Nanobody variants against the exodeoxyribonuclease 7 small subunit

The target is the exodeoxyribonuclease 7 small subunit from Negativicutes.

Target sequence: MRKTKNNPSADITFEDALLKLEIIVDDLEKGELSLEDALANFAQGVSLSQLCLEKLSSAEEQIDLILEEKQGRVTTKPLQLQEEAPC

Starting nanobody, numbered sequentially along the chain: QVQLVESGGGLVQAGGSLRLSCAASGLTSIIFYTAWFRRAPGKEREFVAAIDWLSDSTYYADSVKGRFTISRDHAKNTVSLQMNSLRPEDTAVYYCAASVRYLLSPVSHDSEYSYWGQGTRVTVSA

Computed backbone of the complex, before any changes:
Amino acid sequence: MRKTKNNPSADITFEDALLKLEIIVDDLEKGELSLEDALANFAQGVSLSQLCLEKLSSAEEQIDLILEEKQGRVTTKPLQLQEEAPC
Amino acid sequence: QVQLVESGGGLVQAGGSLRLSCAASGLTSIIFYTAWFRRAPGKEREFVAAIDWLSDSTYYADSVKGRFTISRDHAKNTVSLQMNSLRPEDTAVYYCAASVRYLLSPVSHDSEYSYWGQGTRVTVSA
Repeated sequence: MRKTKNNPSADITFEDALLKLEIIVDDLEKGELSLEDALANFAQGVSLSQLCLEKLSSAEEQIDLILEEKQGRVTTKPLQLQEEAPC
Repeated sequence: QVQLVESGGGLVQAGGSLRLSCAASGLTSIIFYTAWFRRAPGKEREFVAAIDWLSDSTYYADSVKGRFTISRDHAKNTVSLQMNSLRPEDTAVYYCAASVRYLLSPVSHDSEYSYWGQGTRVTVSA
């Protein structure tokens, strides 16, 4: 029964994705995989890396929103003077 | 490193249903696939179903398609096999197995799996 081409589920946690990525990298680095297995592991590694980056970007976005809410917004208005540029 | 414990086996009449569970413990983050296999008396162990822990994609033996459903509970690290429309030929010991490497070998091959449970007995009476 053949494995189907699959993207990782968005439900996988960052920690689980990272650990599975480490296993894939270790297997690639051992140099004992057949060509076909190496290509499959590389493709899965790319997909997991992309998912990890997406989760980090989402976490950064959440941190930025939290900081804005707690600190309040500082508003600067542009001045119509020769020494300043508008914000 | 990974421990698997099956539960939910028992005696059921033909046409009935059972739900098997496989609870994974230990270093469960390394699991790539979980599968169910079964062995009837006097027969070789055969593949039943598998689930990919990365994608939740599912795989079924032709003999169980449409009757059995494999699923995973992400919070509990539990894989379940819902068995409906049971037949006497489904009588077997059912084993849970886990793969911890991503290889191209078919998910239906025993060699894909490094960790095995002790099995749970299912008996389907005529």

Every structure and binding effect described here is a computational prediction, not a measurement.

Round 1. Next to the starting design, the P106L+S114A variant is predicted to bind the target better. In the binder's CDR3, P106 rests against target M1, whereas L106 has no lasting contact, and position 114 has none in either form. Elsewhere, binder S105 gains two hydrogen bonds to target D37, framework H74 gains one to target D11, and binder L104 stops packing against D37. The benefit therefore seems indirect and cannot be assigned to either change. This variant becomes the working design.

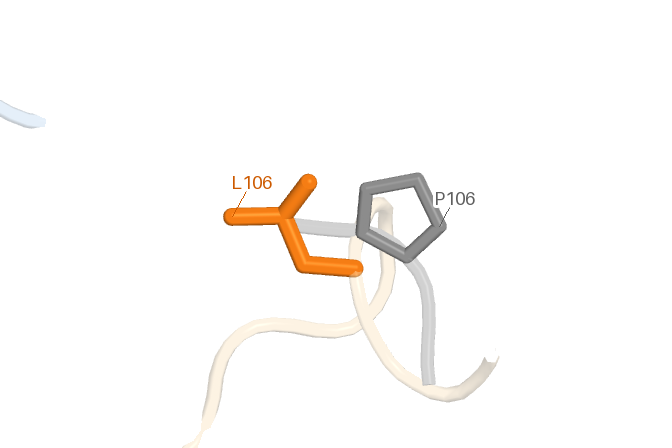
P106L, with the old binder laid onto the new pose, the old side chain gray and the new one orange; target residues, blue in close-ups, are too distant to appear. Dashes in these pictures mark polar contacts in a single prediction; the text goes by what most predictions agree on, which may be fewer bonds.

Round 2. With I31R+R101K in place, predicted binding falls. In CDR1, I31 makes a backbone hydrogen bond to target K20; R31 instead lies against target I23 and pairs with D27, close to the like charge of target K30. CDR3 position 101 gives up its own salt bridge to D27 and meets target Q44. The pose shifts, and the relocated salt bridge apparently does not make up for the original arrangement. Neither change is kept.

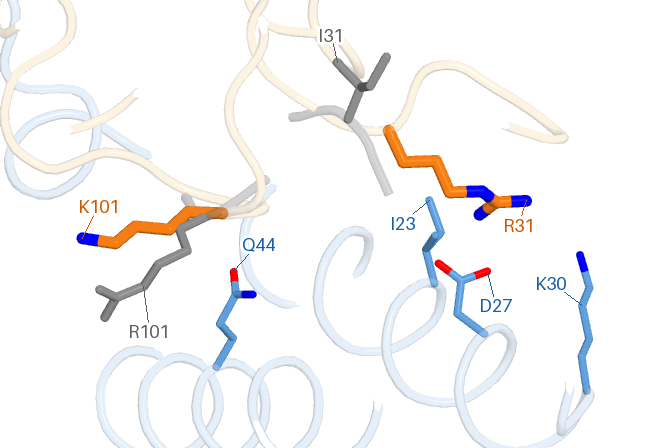
I31R+R101K with target I23, D27, K30 and Q44, the old binder superimposed on the new pose.

Round 3. Judged against the working design, L104P confers improved binding in the prediction. Both leucine and proline at this CDR3 position pack against target A40, although proline forgoes a backbone hydrogen bond to target D37. No added contact explains the gain. Proline restricts the backbone, so it may hold the loop in a shape suited to this target helix. The change is carried forward.

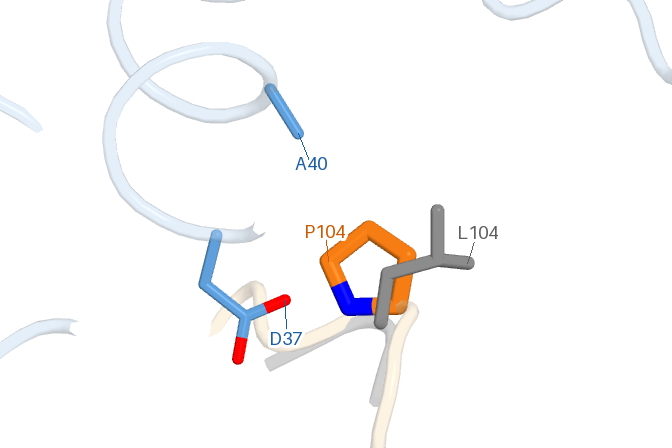
L104P beside target D37 and A40.

Round 4. The S55G+S108A variant is expected to bind about as tightly as the working design. In CDR2, glycine removes the contact of S55 with target N6, while CDR3 position 108 has no stable contact before or after. Binder W53 settles against target I12 and K20 and hydrogen-bonds to Q44, as binder L54 leaves target K20, Q44 and L48. One hydrophobic residue seems to stand in for its neighbour, and the working design stays as it is.

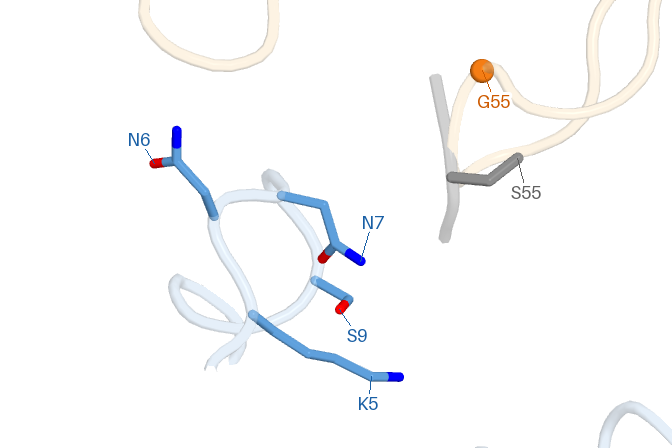
S55G near target K5, N6, N7 and S9.

Round 5. S29D+I31W appears detrimental to predicted binding. In CDR1, S29 hydrogen-bonds to target D16 and, through the backbone, to K20. D29 touches target D16 and L19 but loses both bonds and brings two negative charges together, a plausible cause of the decline. Binder W31 retains the backbone bond that I31 makes to target K20, and its large ring adds no contact. Both changes are dropped.

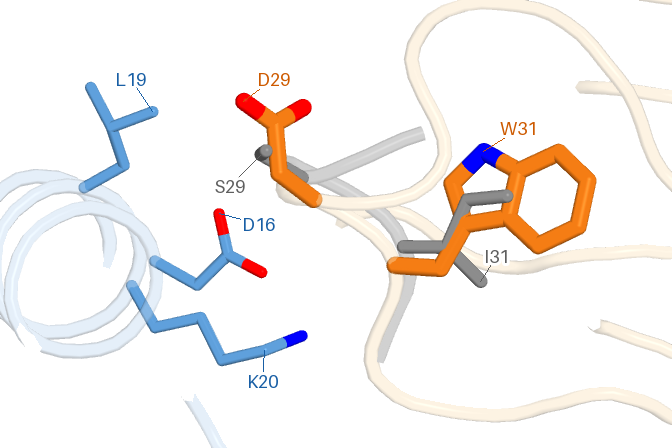
S29D+I31W with target D16, L19 and K20.

Round 6. The S55G+H109Q variant is predicted to show binding on par with the working design. Neither histidine nor glutamine at CDR3 position 109 engages the target steadily. As in round 4, binder position 55 loses target N6, and binder W53 gains target I12, K20 and Q44 while its neighbour L54 gives up its packing. The recurrence points to the shared S55G as the source of this exchange. The variant is not adopted.

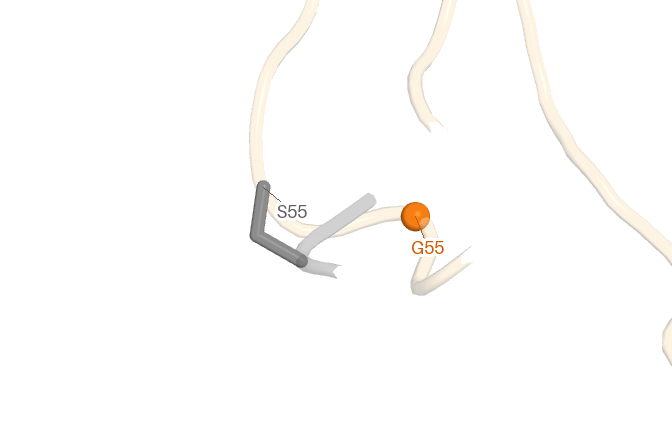
S55G, with the old binder laid onto the new pose and no target residue near enough to draw.

Round 7. Next to the working design, the F32D+S105G variant binds far worse in the prediction. It cannot be placed reliably on the target, so its contacts are unknown. In the working design, CDR1 F32 covers target K20, I23 and I24, a largely nonpolar surface ill suited to aspartate. CDR3 S105 bonds to target D37 through both backbone and hydroxyl, and glycine lacks the hydroxyl. Either loss could matter, and neither change is kept.

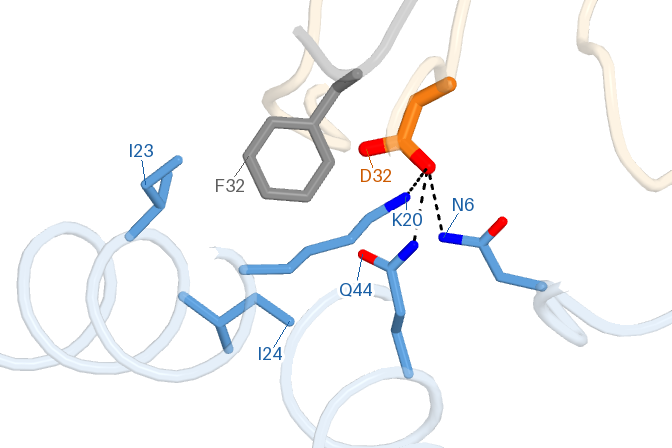
F32D with target N6, K20, I23, I24 and Q44.

Round 8. With R101W+L103D in place, computed binding falls sharply, and no dependable pose emerges. In the working design's CDR3, R101 forms a salt bridge with target D27, and L103 lies against target D37. Tryptophan cannot supply the positive charge, and aspartate would put an acid beside an acid. Both changes look poorly matched to this acidic surface, and both are discarded.

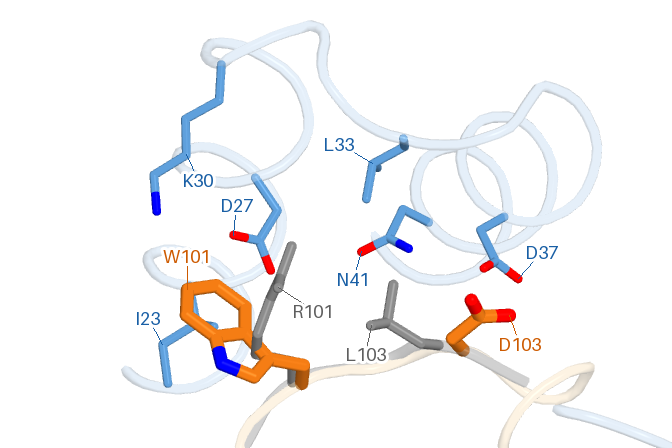
R101W+L103D laid onto the earlier design's pose, with target I23, D27, K30, L33, D37 and N41.

Round 9. Judged against the working design, F32I+P104V confers greatly diminished predicted binding, with an uncertain pose. Isoleucine keeps binder position 32 hydrophobic but lacks the broad ring that spans target K20, I23 and I24. Valine removes the constraint of the binder's proline beside target A40. Hydrophobic character alone therefore seems insufficient at one or both positions. F32 and P104 stay.

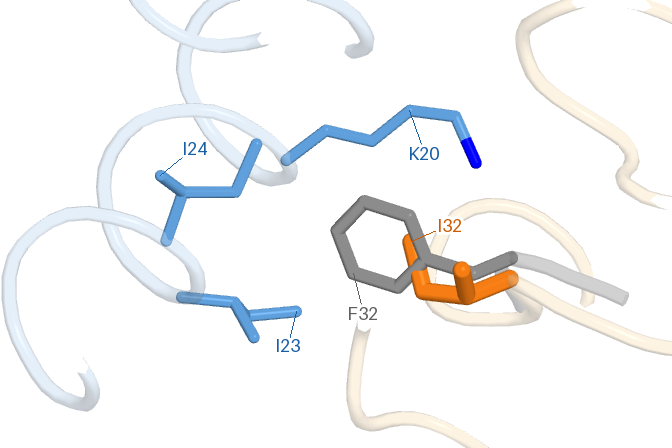
F32I beside target K20, I23 and I24.

Round 10. With S55N, the binder is expected to hold the target about as tightly as the working design does. This CDR2 residue exchanges its packing against target N6 for a glancing contact with Q44. Together with the two glycine variants, the result suggests that little depends on the serine's contact with N6. S55 is retained.

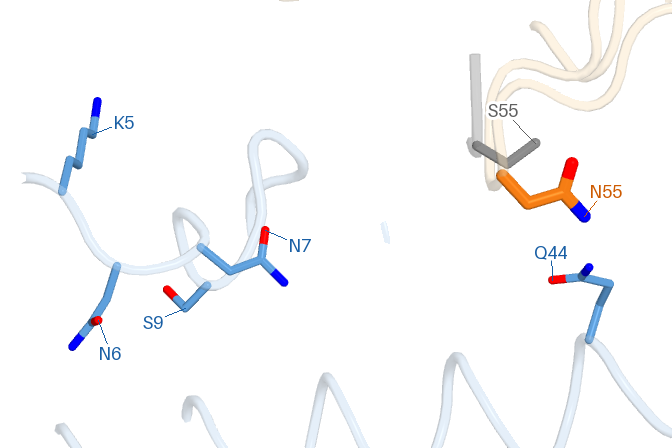
S55N among target K5, N6, N7, S9 and Q44.

Round 11. S29W+Y59T appears detrimental to modelled binding. Binder W29 rests against target D16 and L19 and keeps the backbone bond to K20, but the serine's hydrogen bond to D16 is gone. Neighbouring binder I30 also loses contact with target L19. CDR2 position 59 has no persistent contact in either form, so the CDR1 change is the likelier cause, though it is not tested alone. The pair is set aside.

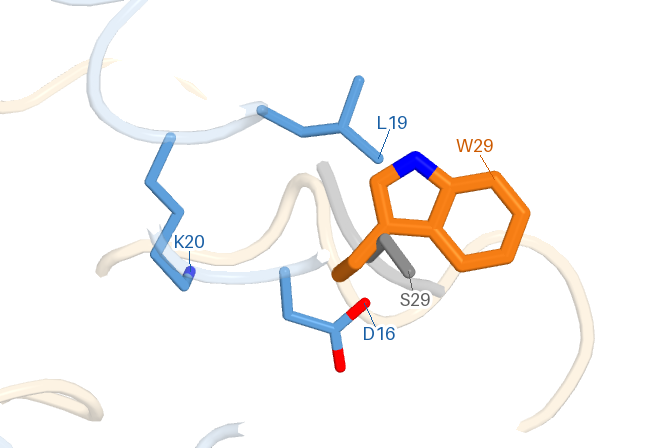
S29W with target D16, L19 and K20.

Round 12. The S99L+Y102F variant is predicted to show stronger binding than the working design. In CDR3, F102 preserves the tyrosine's packing against target A40, N41 and Q44 and its backbone bond to N41, while losing a hydrogen bond to target N6. Binder position 99 has no regular contact before or after, and binder L103 loosens its contact with target D37. These contacts do not explain the improvement, which might arise within the loop itself. Both changes join the working design.

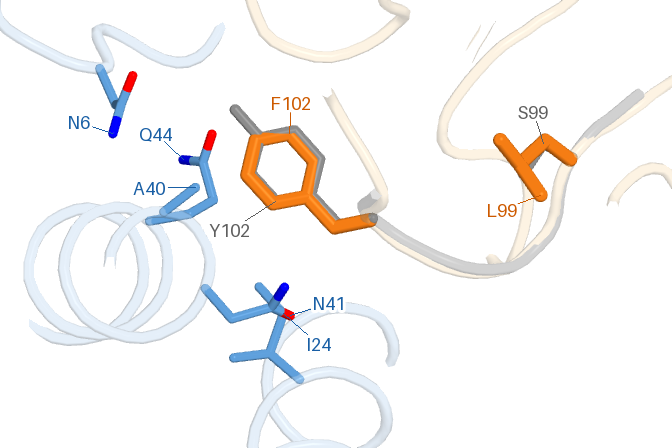
S99L+Y102F with target N6, I24, A40, N41 and Q44.

Round 13. Next to the working design, the F102Y+L103P variant is computed to bind far worse, and it has no trustworthy pose. Beforehand, binder F102 sits against target A40, N41 and Q44, and binder L103 only grazes target L33 and D37. Since earlier designs accommodate Y102, suspicion falls on P103, which may distort CDR3 by placing two prolines in a row. Neither change is carried forward.

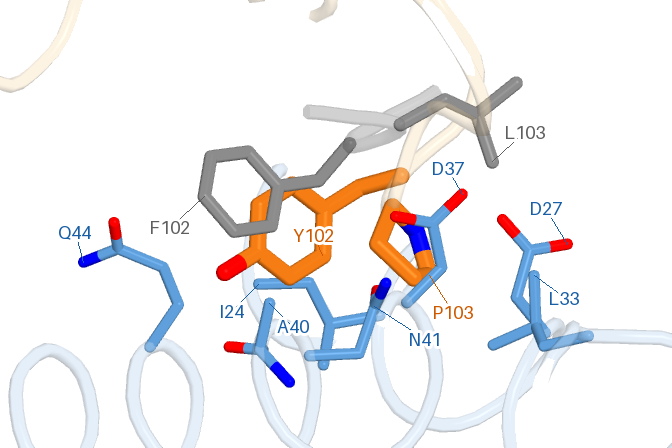
F102Y+L103P laid onto the earlier design's pose, with target I24, D27, L33, D37, A40, N41 and Q44.

Round 14. With L54I+L106V in place, predicted binding drops steeply, leaving the pose unresolved. In the working design, CDR2 L54 pairs backbone to backbone with target S9 and nestles against K20, Q44 and L48, while CDR3 L106 just brushes target D37. Both replacements branch closer to the backbone than leucine does, which could disturb packing or loop shape despite their similar chemistry. Both leucines stay.

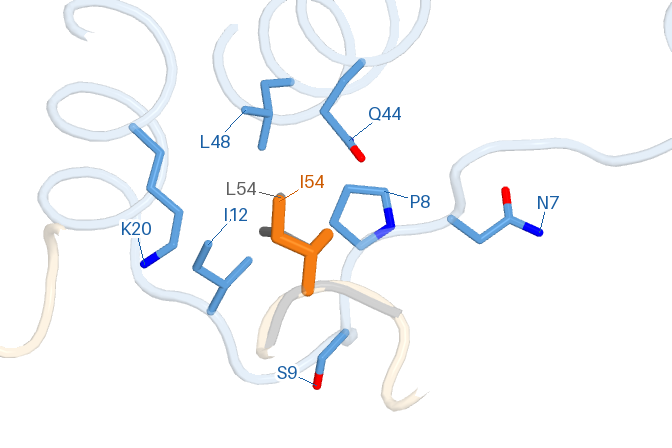
L54I laid onto the earlier design's pose, with target N7, P8, S9, I12, K20, Q44 and L48.

Round 15. Judged against the working design, S29E+F102W confers much weaker computed binding. Binder E29 loses the serine's contacts with target D16 and K20, whereas binder W102 keeps those of phenylalanine with target A40, N41 and Q44. The missing bond to D16 echoes rounds 5 and 11, and charge repulsion may add to it, although a cost from the larger ring cannot be excluded. The variant is rejected.

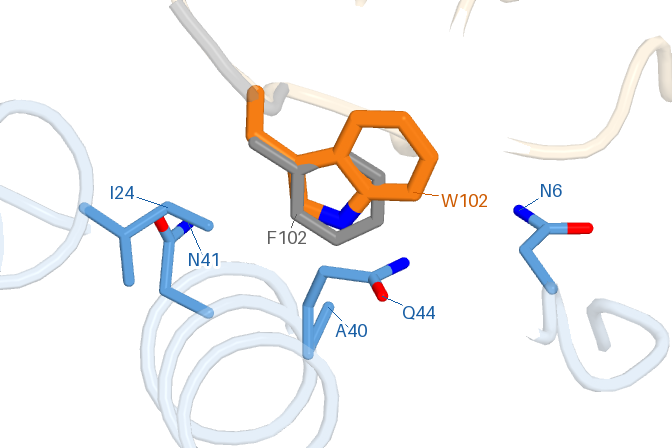
F102W with target N6, I24, A40, N41 and Q44.

Round 16. The L54M+L103F variant is expected to bind more loosely than the working design. Binder M54 reproduces the leucine's contacts with target S9, K20, Q44 and L48, and binder F103 turns a light touch on target L33 into packing. Binder R101 now packs against target D27 but also approaches the positive charge of target K30. That repulsion or methionine's flexibility may contribute, but the contacts offer no clear explanation. Neither change is kept.

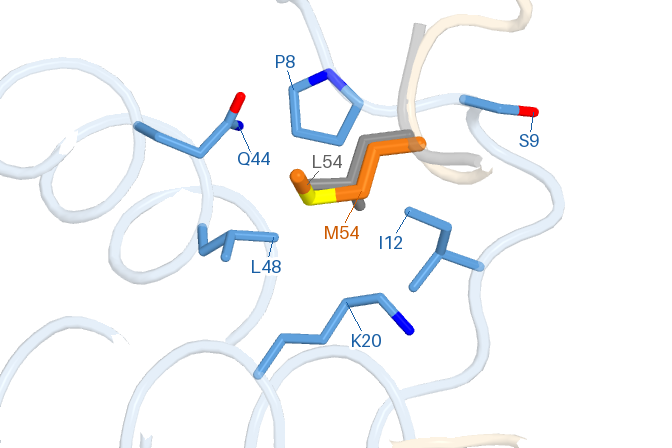
L54M among target P8, S9, I12, K20, Q44 and L48.

Round 17. I30Y+L54Q appears detrimental to predicted binding. In CDR1, Y30 keeps the isoleucine's contact with target I23 and adds L19. Binder Q54 touches target P8 and K20 but loses the backbone bond to S9 and the packing against Q44 and L48. A polar amide probably suits this site less well than leucine, outweighing any benefit from the tyrosine. The working design is unchanged.

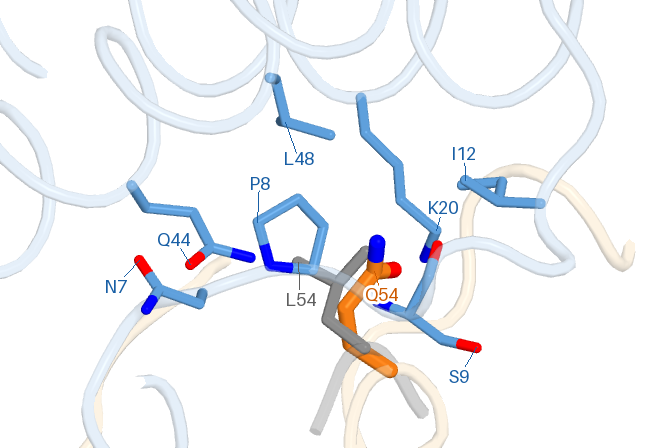
L54Q with target N7, P8, S9, I12, K20, Q44 and L48.

The best design overall is that of round 12, carrying S99L+Y102F+L104P+P106L+S114A. It is predicted to bind far better than the starting design, and its interface is modelled with confidence.

Final sequence: QVQLVESGGGLVQAGGSLRLSCAASGLTSIIFYTAWFRRAPGKEREFVAAIDWLSDSTYYADSVKGRFTISRDHAKNTVSLQMNSLRPEDTAVYYCAALVRFLPSLVSHDSEYAYWGQGTRVTVSA

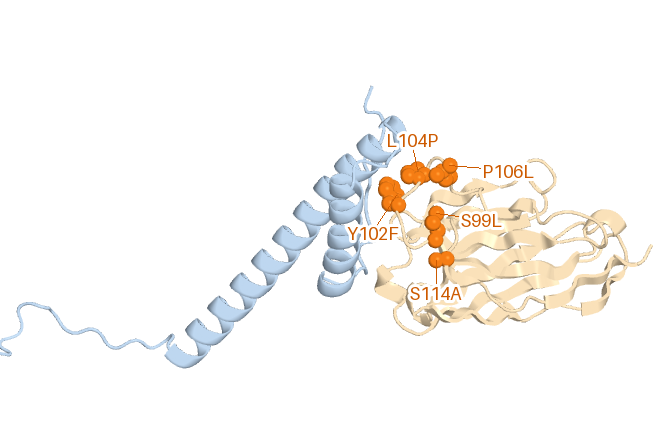
The whole final complex, with the target pale blue, the binder pale orange and the side chains that differ from the start as orange spheres.

Against this target, the predictions favor a binder that combines closely fitted nonpolar side chains with polar partners for the target's aspartates. The nonpolar positions are I30 against target I23, the aromatic F32 across target K20, I23 and I24, and L54 against target K20, Q44 and L48. In CDR3, they are the ring of F102 over target A40, N41 and Q44, and P104 beside A40. For the polar contacts, the predictions favor small hydroxyl-bearing residues at binder positions 29 and 105, facing target D16 and D37, and arginine at 101, facing target D27. Framework H74 adds hydrogen bonds to target S9 and D11, while binder position 55 tolerates serine, glycine or asparagine.

The predictions disfavor variants with acidic residues at binder positions 29, 32 or 103, a bulky residue at 29, proline at 103, or replacements for F32, L54 or R101, even conservative ones. These cautions are inferred from paired changes; among the retained changes, only L104P shows its predicted benefit in isolation.